The target is the gamma subunit of pyruvate/ferredoxin oxidoreductase from Finegoldia. Its site combines a strand, neighbouring helices and several loops.

Target sequence: MIEITFRGRGGQGAFTASKIIGNACVKQANLYSLAFPTFGPERRGAPVSAFTKIDTKKIEDRTQVQNPDYLVILDESLFNVNELKNLTDCTVFINSSKKFEEKNVISVDATKIALDILHKPITNTAMIAALFSKFDVIDKQSIVESFKDNLSPSVVDKNVELFEEVLKEVNENEKARA

Starting minibinder, 63 residues: RDFSDDSYVVFIHFKKDEDGNLVVEIIRYDLDDGSGEYVDTEVFTFDPDEDDNEKVASLLDDV

Folding the sequences together gives this model.
């Protein structure tokens, strides 16, 4: 089983990101996925999480993810590197302009790129591109089809453009620090 | 504090059936009493050749 946590503030689309990945996984491969948010109301600006579970069999475990394989941080204020000591075999993707020394922390200033392309600080789809840089289960075509299944038709093309640009930035940043 | 508008927990299962259709299973629990009472399960099947992406997006936006 692969477990992913999306962490954001209310209104940043963590649950939408979890649905996009869960949907994309089953388009490409003979997989099962489960997407769900943290329990309770999403309050704008408050911390929220959403989860995606992926397996080769039906997923019966609907508990919240405690130690994800991939942790995607939509808002840099919601992560501190000291949390790494409580995580095992986890890759962290963080929306931040900050450079991190830890090899398992991958940062990109997705907010800046989203403002350039969408003219809005909408980063959930942008951070899916960061996840894709290290997450080999899904090809780009499956993600694009999942954008069509999860987003308004009027914003799909711009979100694909945003995805491609963030992926390019992440790959360049990772090459530079290798 | 009012939980009635936001009291549900939602689980969305995705799979592909034997015919290649997208199957979306939506399971809802009510959290108002703090126990997590089961509400319902809805199952939707989308034919990739007959159903467009906008039908799927409309379902997933309502969740």
């Amino acid at each position: 089983m692969i477990e992913i946590t999306f962490r954001g503030r209310g209104g940043q689309g963590a649950f939408t990101a979890s649905k996009i990945i869960g949907n994309a996984c089953v388009k490409q491969a003979n997989l099962y996925s489960l997407a769900f948010p943290t329990f309770g109301p999403e309050r704008r600006g408050a911390p929220v999480s959403a989860f995606t579970k992926i397996d080769t069999k039906k997923i019966e475990d609907r508990t919240q993810v405690q130690n994800p394989d991939y942790l995607v941080i939509l808002d840099e204020s919601l992560f501190n590197v000291n949390e790494l000591k409580n995580l095992t075999d986890c890759t962290v993707f963080i929306n931040s302009s900050k450079k991190f020394e830890e090899k398992n922390v991958i940062s990109v200033d997705a907010t800046k790129i989203a403002l350039d392309i969408l003219h809005k600080p909408i980063t959930n789809t942008a951070m899916i591109a960061a996840l894709f840089s290290k997450f080999d289960v899904i090809d780009k075509q499956s993600i694009v089809e999942s954008f069509k299944d999860n987003l308004s038709p009027s914003v799909v093309d711009k979100n694909v453009e945003l995805f491609e640009e963030v992926l390019k930035e992440v790959n360049e940043n990772e090459k530079a620090r290798a | 504090r009012d939980f009635s508008d936001d009291s549900y927990v939602v689980f969305i299962h995705f799979k592909k059936d034997e015919d290649g259709n997208l199957v979306v299973e939506i399971i809802r629990y009510d959290l108002d009493d703090g126990s997590g009472e089961y509400v319902d399960t809805e199952v939707f099947t989308f034919d990739p050749d007959e159903d467009d992406n906008e039908k799927v997006a409309s379902l997933l936006d309502d969740v």

Every gain, loss or lack of change described here, like every structure, is a computational estimate rather than a measurement. Each mutant is made from the parent sequence, the best design so far. Edited residues belong to the binder, and the residues they touch belong to the target.

Q: Binder Asn53 hydrogen-bonds to target Asp149 and touches Lys148, Glu54 rests on Pro153, and Leu60's backbone bonds to Lys19. What does Asn53Glu+Glu54Trp+Leu60Asn do?

A: The modelled interaction gets much weaker. Trp54 still meets Pro153, but both hydrogen bonds disappear. Glu53 now lies against Asp149, where like charges probably repel.

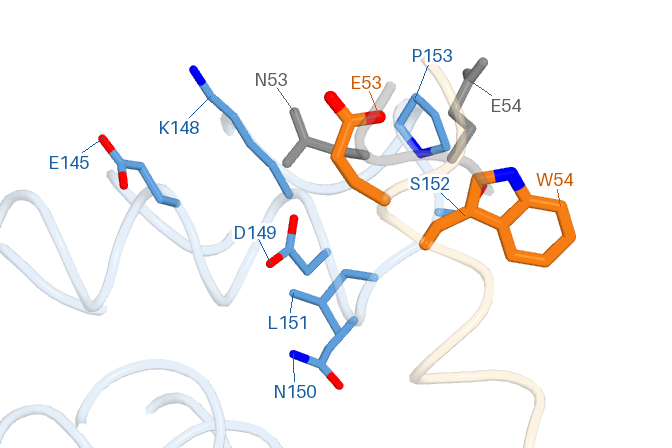
Glu54Trp and Asn53Glu near target Asp149 and Pro153, with old side chains gray, new ones orange and target residues blue. Throughout, dashed lines are the polar contacts of just the one model drawn; the discussion ignores those that don't recur across predictions.

Q: Binder Ile12 touches target Phe15 and Lys19, His13 touches Leu34 and bonds to Arg62, and Asn53 bonds to Asp149. How does Ile12Val+His13Ala+Asn53His fare?

A: It is superior by the score and becomes the parent sequence. His53 hydrogen-bonds to both Glu145 and Asp149, plausibly suiting this acidic patch. Val12 keeps Phe15 and a backbone bond to Ala35. Ala13 releases Arg62, which binder Ile27 and Tyr29 now engage.

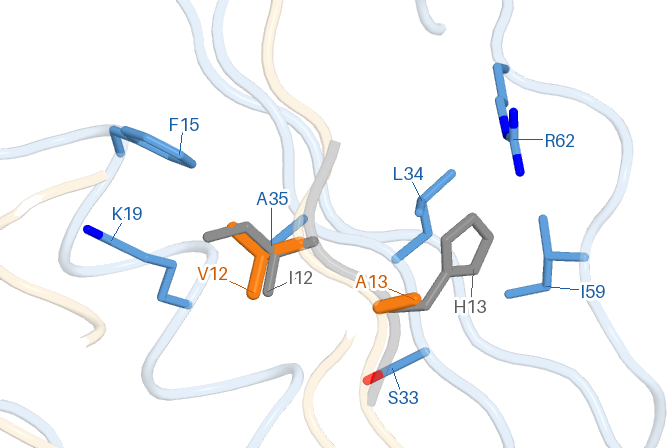
Ile12Val and His13Ala beside target Phe15, Leu34 and Arg62.

Q: Binder Phe14, on the first strand, covers target Lys19, Gly22, Asn23 and Val26, while helix residues His53 and Val56 meet Asp149. What follows from Phe14Ser+His53Arg+Val56Asn?

A: The mutant is far inferior by the score. Of that helical surface, Ser14 reaches only Val26, and Asn56 hardly meets Asp149. Arg53 forms a salt bridge with Glu145 but approaches positive Lys148. Lost packing probably outweighs the new charge pair.

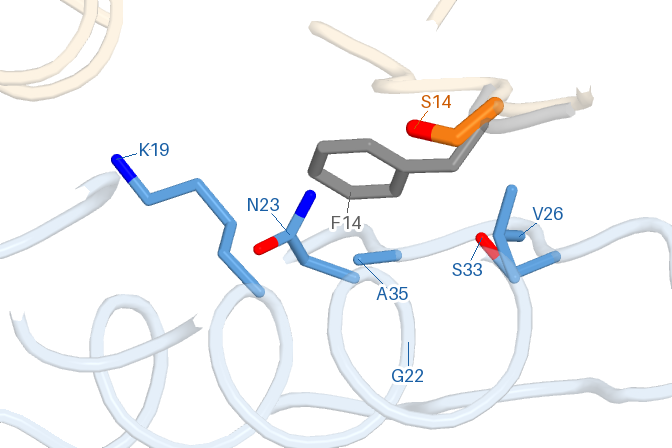
Phe14Ser facing target Gly22, Asn23 and Val26.

Q: Binder Arg1 has no lasting contact, Phe14 lies on the target helix, and Leu22 grazes it. What happens with Arg1Tyr+Phe14Tyr+Leu22Trp?

A: A weaker modelled interaction results. Trp22 settles against Asn23 and Lys27, but Tyr14 and binder Leu60 lack the earlier packing against Lys19. The added hydroxyl or the bulky indole may fit poorly here.

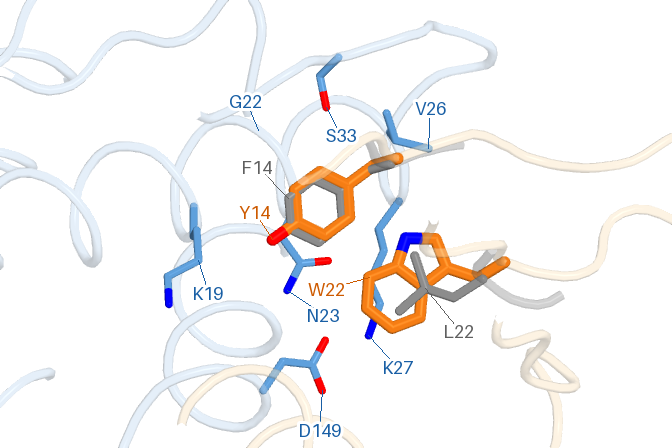
Phe14Tyr and Leu22Trp with target Lys19, Asn23 and Lys27.

Q: Binder Phe11 sits among target Leu34, Phe36, Phe39 and Arg62, Phe14 covers Gly22, and Leu31 skims Phe39. How does Phe11Asn+Phe14Leu+Leu31Ile compare?

A: By the score, it is far inferior. Asn11 loses Phe39 and Arg62, and Leu14 loses Lys19 and Gly22. The smaller side chains apparently cannot replace broad aromatic rings, though their separate costs are unknown.

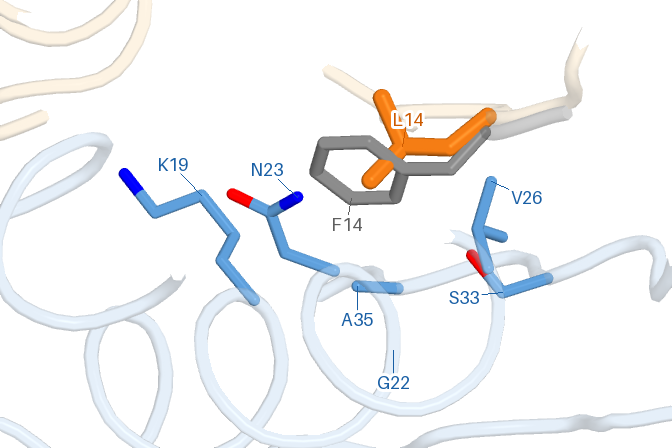
Phe14Leu opposite target Gly22, Asn23 and Val26.

Q: Binder Arg1 is free of the target, Asp2 brushes Arg43, and Leu22 grazes Asn23 and Lys27. What comes of Arg1Lys+Asp2Ser+Leu22Met?

A: The modelled interaction is essentially unchanged, and the parent sequence stays. Lys1 and Ser2 find no steady partner, and Met22 remains marginal, suggesting that these positions contribute little.

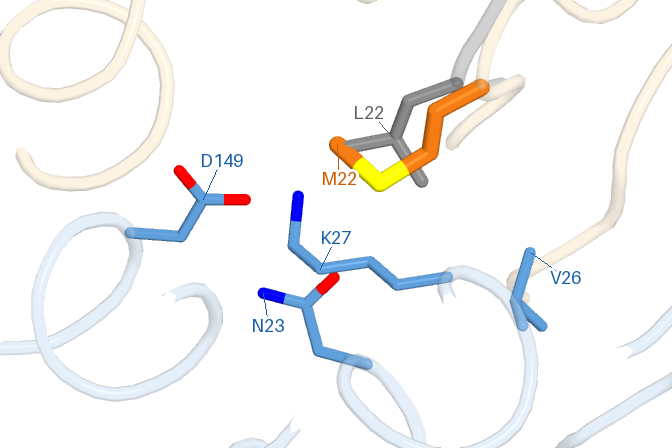
Leu22Met near target Asn23, Val26 and Lys27.

Q: Binder Ser4 lacks a partner, Phe11 reaches target Phe39, and His53 bonds to Glu145 and Asp149. What is the effect of Ser4Thr+Phe11Ile+His53Phe?

A: The modelled interaction gets weaker. Ile11 misses Phe39, and Phe53 rests against Lys148 and Asp149 without hydrogen bonds. Either loss could matter, so hydrophobic character alone seems insufficient.

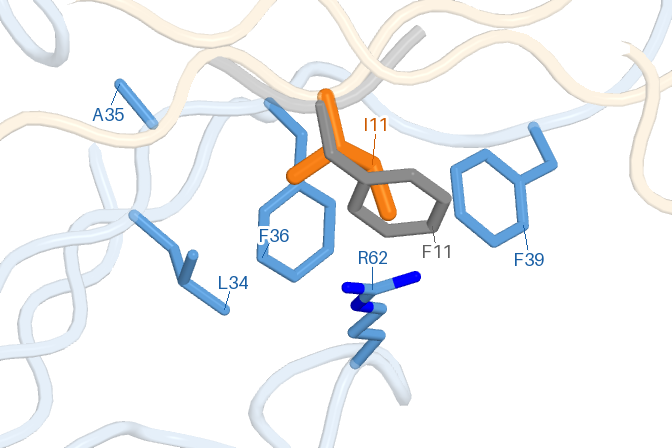
Phe11Ile among target Leu34, Phe36 and Phe39.

Q: Binder Phe11 adjoins target Phe36 and Phe39, Ala13 skims Leu34, and His53 bridges the acidic pair. Where does Phe11Trp+Ala13Gln+His53Arg land?

A: It proves far inferior by the score. Yet Trp11 keeps its neighbours and bonds to Arg62's backbone, Gln13 reaches Lys58, and Arg53 pairs with both acids. Repulsion between Arg53 and target Lys27 may contribute, as may lost helix contacts with Asn150 and Pro153, but the contacts do not clearly explain so large a drop.

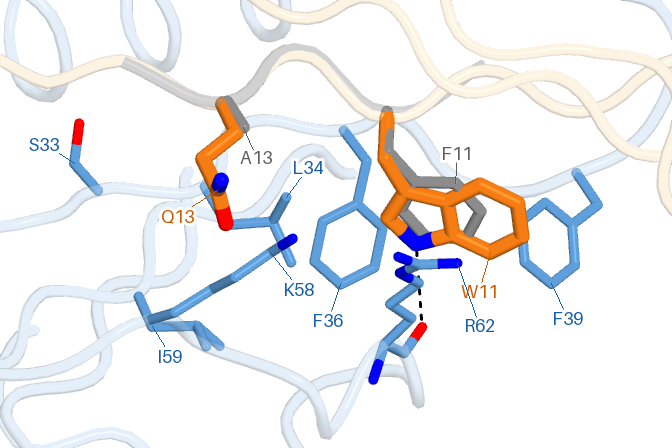
Phe11Trp and Ala13Gln near target Phe36, Lys58 and Arg62.

Q: Binder Ala13 grazes target Ser33 and Leu34, Gly36 on the third strand has no stable contact, and Val56 touches Asp149. What does Ala13Gly+Gly36Leu+Val56Ile do?

A: The modelled interaction gets stronger, making this the parent sequence. Leu36 reaches Phe39, while Gly13 and Ile56 keep their predecessors' neighbours. Extra hydrophobic cover on Phe39 is a plausible reason, although no edit is tested alone.

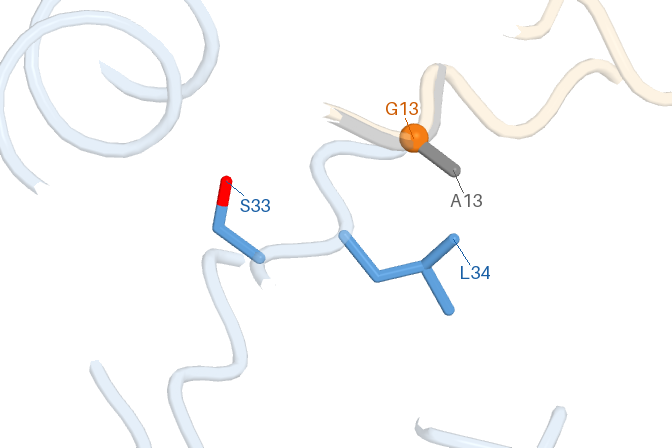
Ala13Gly alongside target Ser33 and Leu34.

Q: Binder Gly13 skims target Leu34, Tyr29 packs and bonds with Arg62, and Leu60 lies against Lys19. How does Gly13Tyr+Tyr29Glu+Leu60Asp fare?

A: It is far inferior by the score, and the binder shifts position. Tyr13 meets Leu34 and Arg62, Glu29 pairs with Arg62, and Asp60 bonds to Thr16 near negative Glu42. Binder Phe11 and Leu36 leave Phe39, and His53 loses Glu145, so the new contacts seem to displace more useful ones.

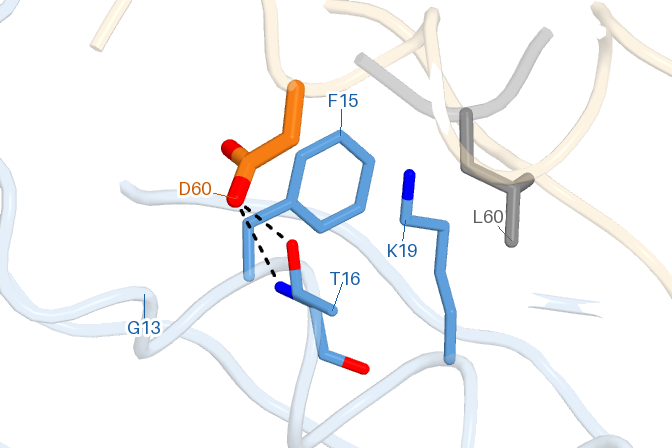
Leu60Asp near target Phe15, Thr16 and Lys19, with the old binder laid onto the new pose.

Q: Binder Asp6 touches target Pro41, Val10 brushes Pro37, and Gly13 grazes Leu34. What happens with Asp6Pro+Val10Pro+Gly13Ala?

A: The mutant is about level by the score and is not kept. Pro6 retains Pro41, and Pro10 lies against Phe15 and Pro37, but the added contact brings no evident net benefit.

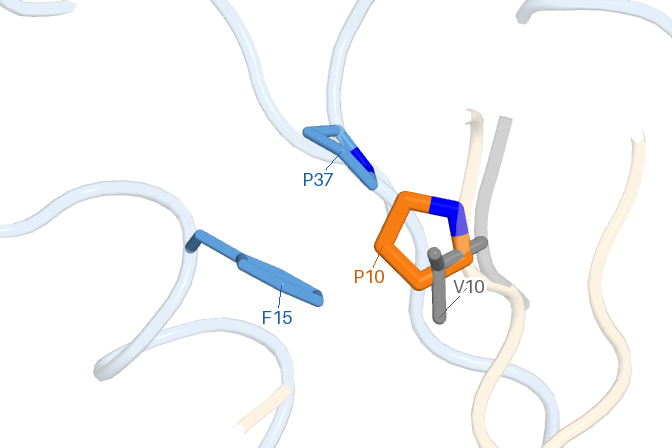
Val10Pro beside target Phe15 and Pro37.

Q: Binder Gly13 skims target Ser33, Lys15 rests on Tyr32, and Pro48 has no partner. What follows from Gly13Ala+Lys15His+Pro48Lys?

A: The modelled interaction holds steady, as does the parent sequence. His15 preserves the Tyr32 contact, and Lys48 stays free. Alanine again seems about as suitable as glycine at position 13.

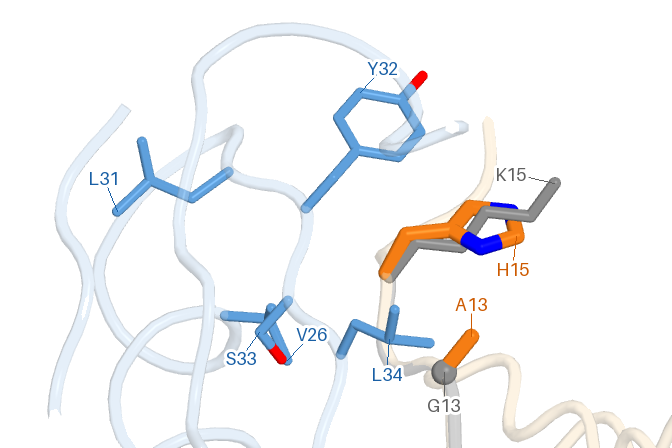
Lys15His and Gly13Ala along target Tyr32, Ser33 and Leu34.

Q: Binder Asp6, Lys15 and Leu60 touch target Pro41, Tyr32 and Lys19, respectively. How does Asp6Arg+Lys15Gln+Leu60Thr compare?

A: It is inferior by the score. Gln15 adds a hydrogen bond to Lys58 and Thr60 adds one to Asn150, but Arg6 leaves Pro41, and Thr60 holds Lys19 only through its backbone. The polar gains may not repay the lost packing.

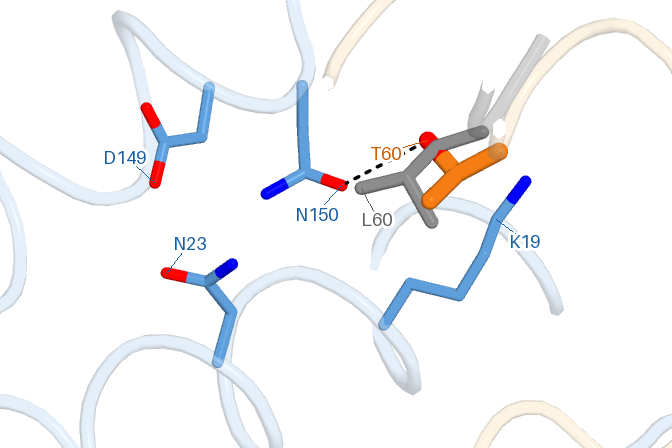
Leu60Thr near target Lys19 and Asn150.

Q: Binder Phe11 contacts target Phe39, Val12 touches Phe15 and Lys19, and Ile27 grazes Leu34 and Arg62. What comes of Phe11Tyr+Val12Ala+Ile27Phe?

A: The modelled interaction becomes much weaker. Tyr11 bonds to Arg62's backbone but loses Phe39, and Ala12 falls short of Phe15. Phe27 meets Leu34, while binder Tyr29 and Leu36 lose their partners. The larger rings may disturb the packing around Arg62.

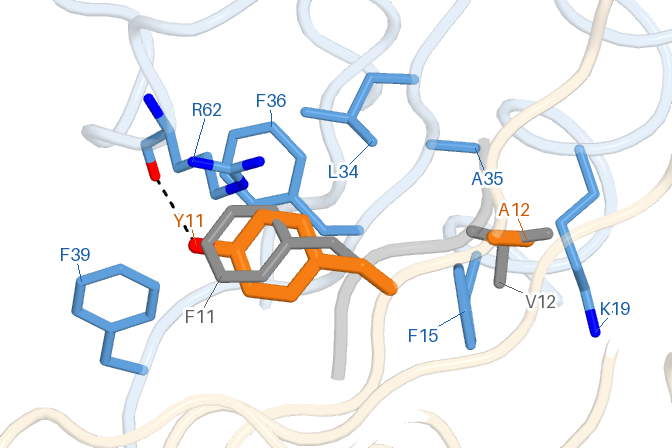
Phe11Tyr and Val12Ala with target Phe15, Phe39 and Arg62.

Q: Binder Val10 brushes target Pro37, Val12 meets Phe15 and Lys19, and Tyr29 holds Arg62. What is the effect of Val10Leu+Val12Leu+Tyr29Ala?

A: This mutant is inferior by the score. Both leucines touch Phe15, and binder Tyr38 takes over Arg62 as Ala29 disengages. However, binder Phe14 and Leu60 lose packing against Lys19 and Leu36 leaves Phe39, perhaps because the added bulk alters the fit.

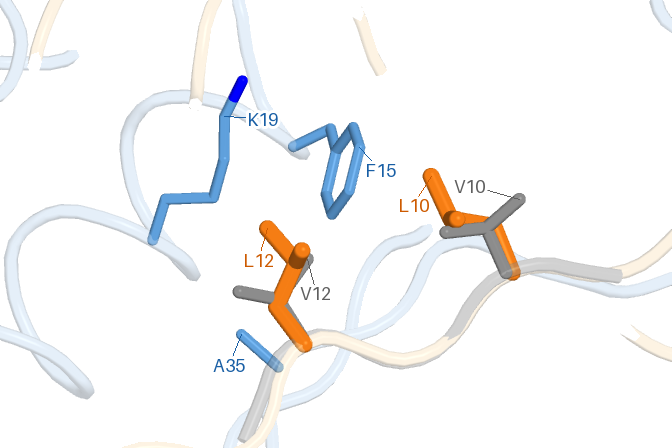
Val12Leu and Val10Leu by target Phe15, Lys19 and Ala35.

Q: Binder Val10 skims the target strand, Phe14 covers Gly22, and Ala57 touches Asn150 while sharing a backbone bond with Asp149. What does Val10Leu+Phe14Gly+Ala57Gly do?

A: It is far inferior by the score, and the binder cannot be placed reliably. New contacts are therefore unknown. Glycine removes the ring at position 14 and may loosen both strand and helix.

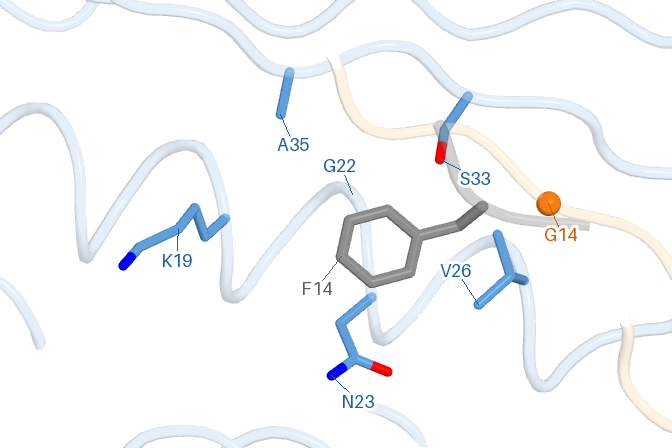
Phe14Gly with target Gly22, Asn23 and Val26.

Q: Binder Phe11 lies against target Phe36, Phe14 against Val26, and Ile56 against Asp149. Where does Phe11Gly+Phe14Lys+Ile56Ser land?

A: The modelled interaction gets much weaker, with no trustworthy arrangement of the complex. Removing both rings probably strips away central packing, and Lys14 would bring charge to a largely nonpolar patch.

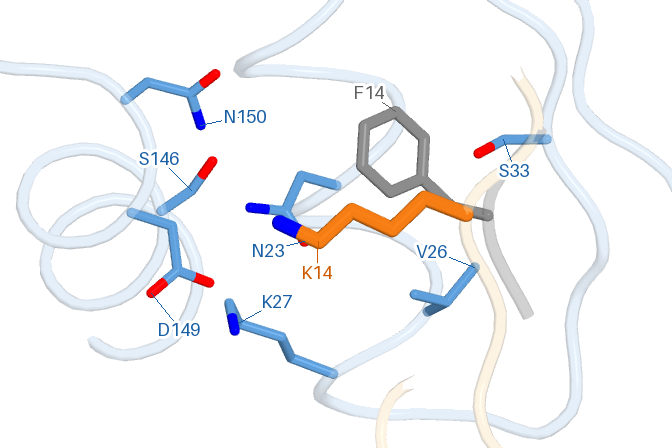
Phe14Lys, laid onto the earlier design's pose, near target Asn23, Val26 and Asp149.

Q: Binder Val12 touches target Phe15, Phe14 spans the helix from Lys19 to Val26, and Ala57 meets Asn150. How does Val12Lys+Phe14Ile+Ala57Leu fare?

A: By the score it is far inferior, and its position on the target is uncertain. Lys12 might repel Lys19, Ile14 lacks a flat ring, and Leu57 might crowd a close backbone approach.

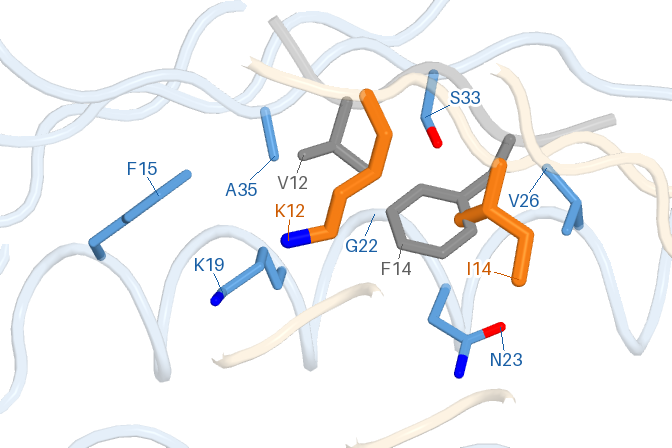
Phe14Ile and Val12Lys, laid onto the earlier design's pose, near target Phe15, Lys19 and Val26.

The best design overall carries Ile12Val+His13Gly+Gly36Leu+Asn53His+Val56Ile. It is superior to the start by the score, and its interface is confidently predicted.

Final sequence: RDFSDDSYVVFVGFKKDEDGNLVVEIIRYDLDDGSLEYVDTEVFTFDPDEDDHEKIASLLDDV

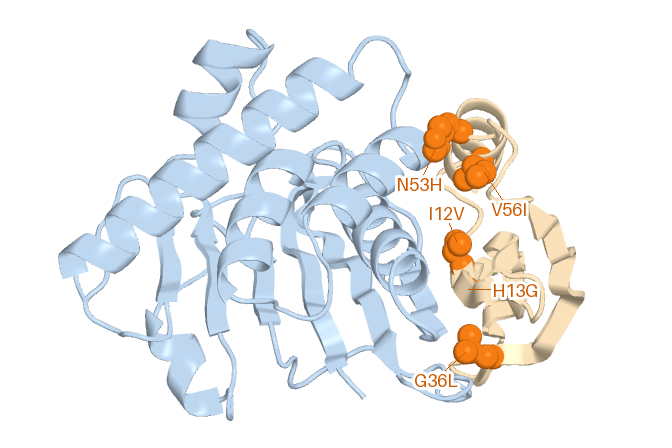
The final complex, with the target pale blue, the binder pale orange and side chains that differ from the start as orange spheres.

The predictions favor a binder strand whose positions 12 and 14 pair with the backbone of target Ala35 and Ser33. On that strand, they favor Phe11 against target Leu34, Phe36, Phe39 and Arg62, and Phe14 over the helix around Gly22. Every mutant replacing either ring is inferior, though each also carries other edits. Between the rings, the preferred residues are a modest hydrophobic one such as valine at 12 and glycine or alanine at 13.

Around this core, the favored binders place Tyr29 on target Arg62, Leu36 on Phe39, and a hydrogen-bonding His53 beside Glu145 and Asp149. Their helix keeps valine or isoleucine at 56, a small alanine at 57, and Leu60 against target Lys19. The predictions argue against glutamate or arginine at 53, small polar residues at 60, and trading hydrophobic packing for extra hydrogen bonds or salt bridges.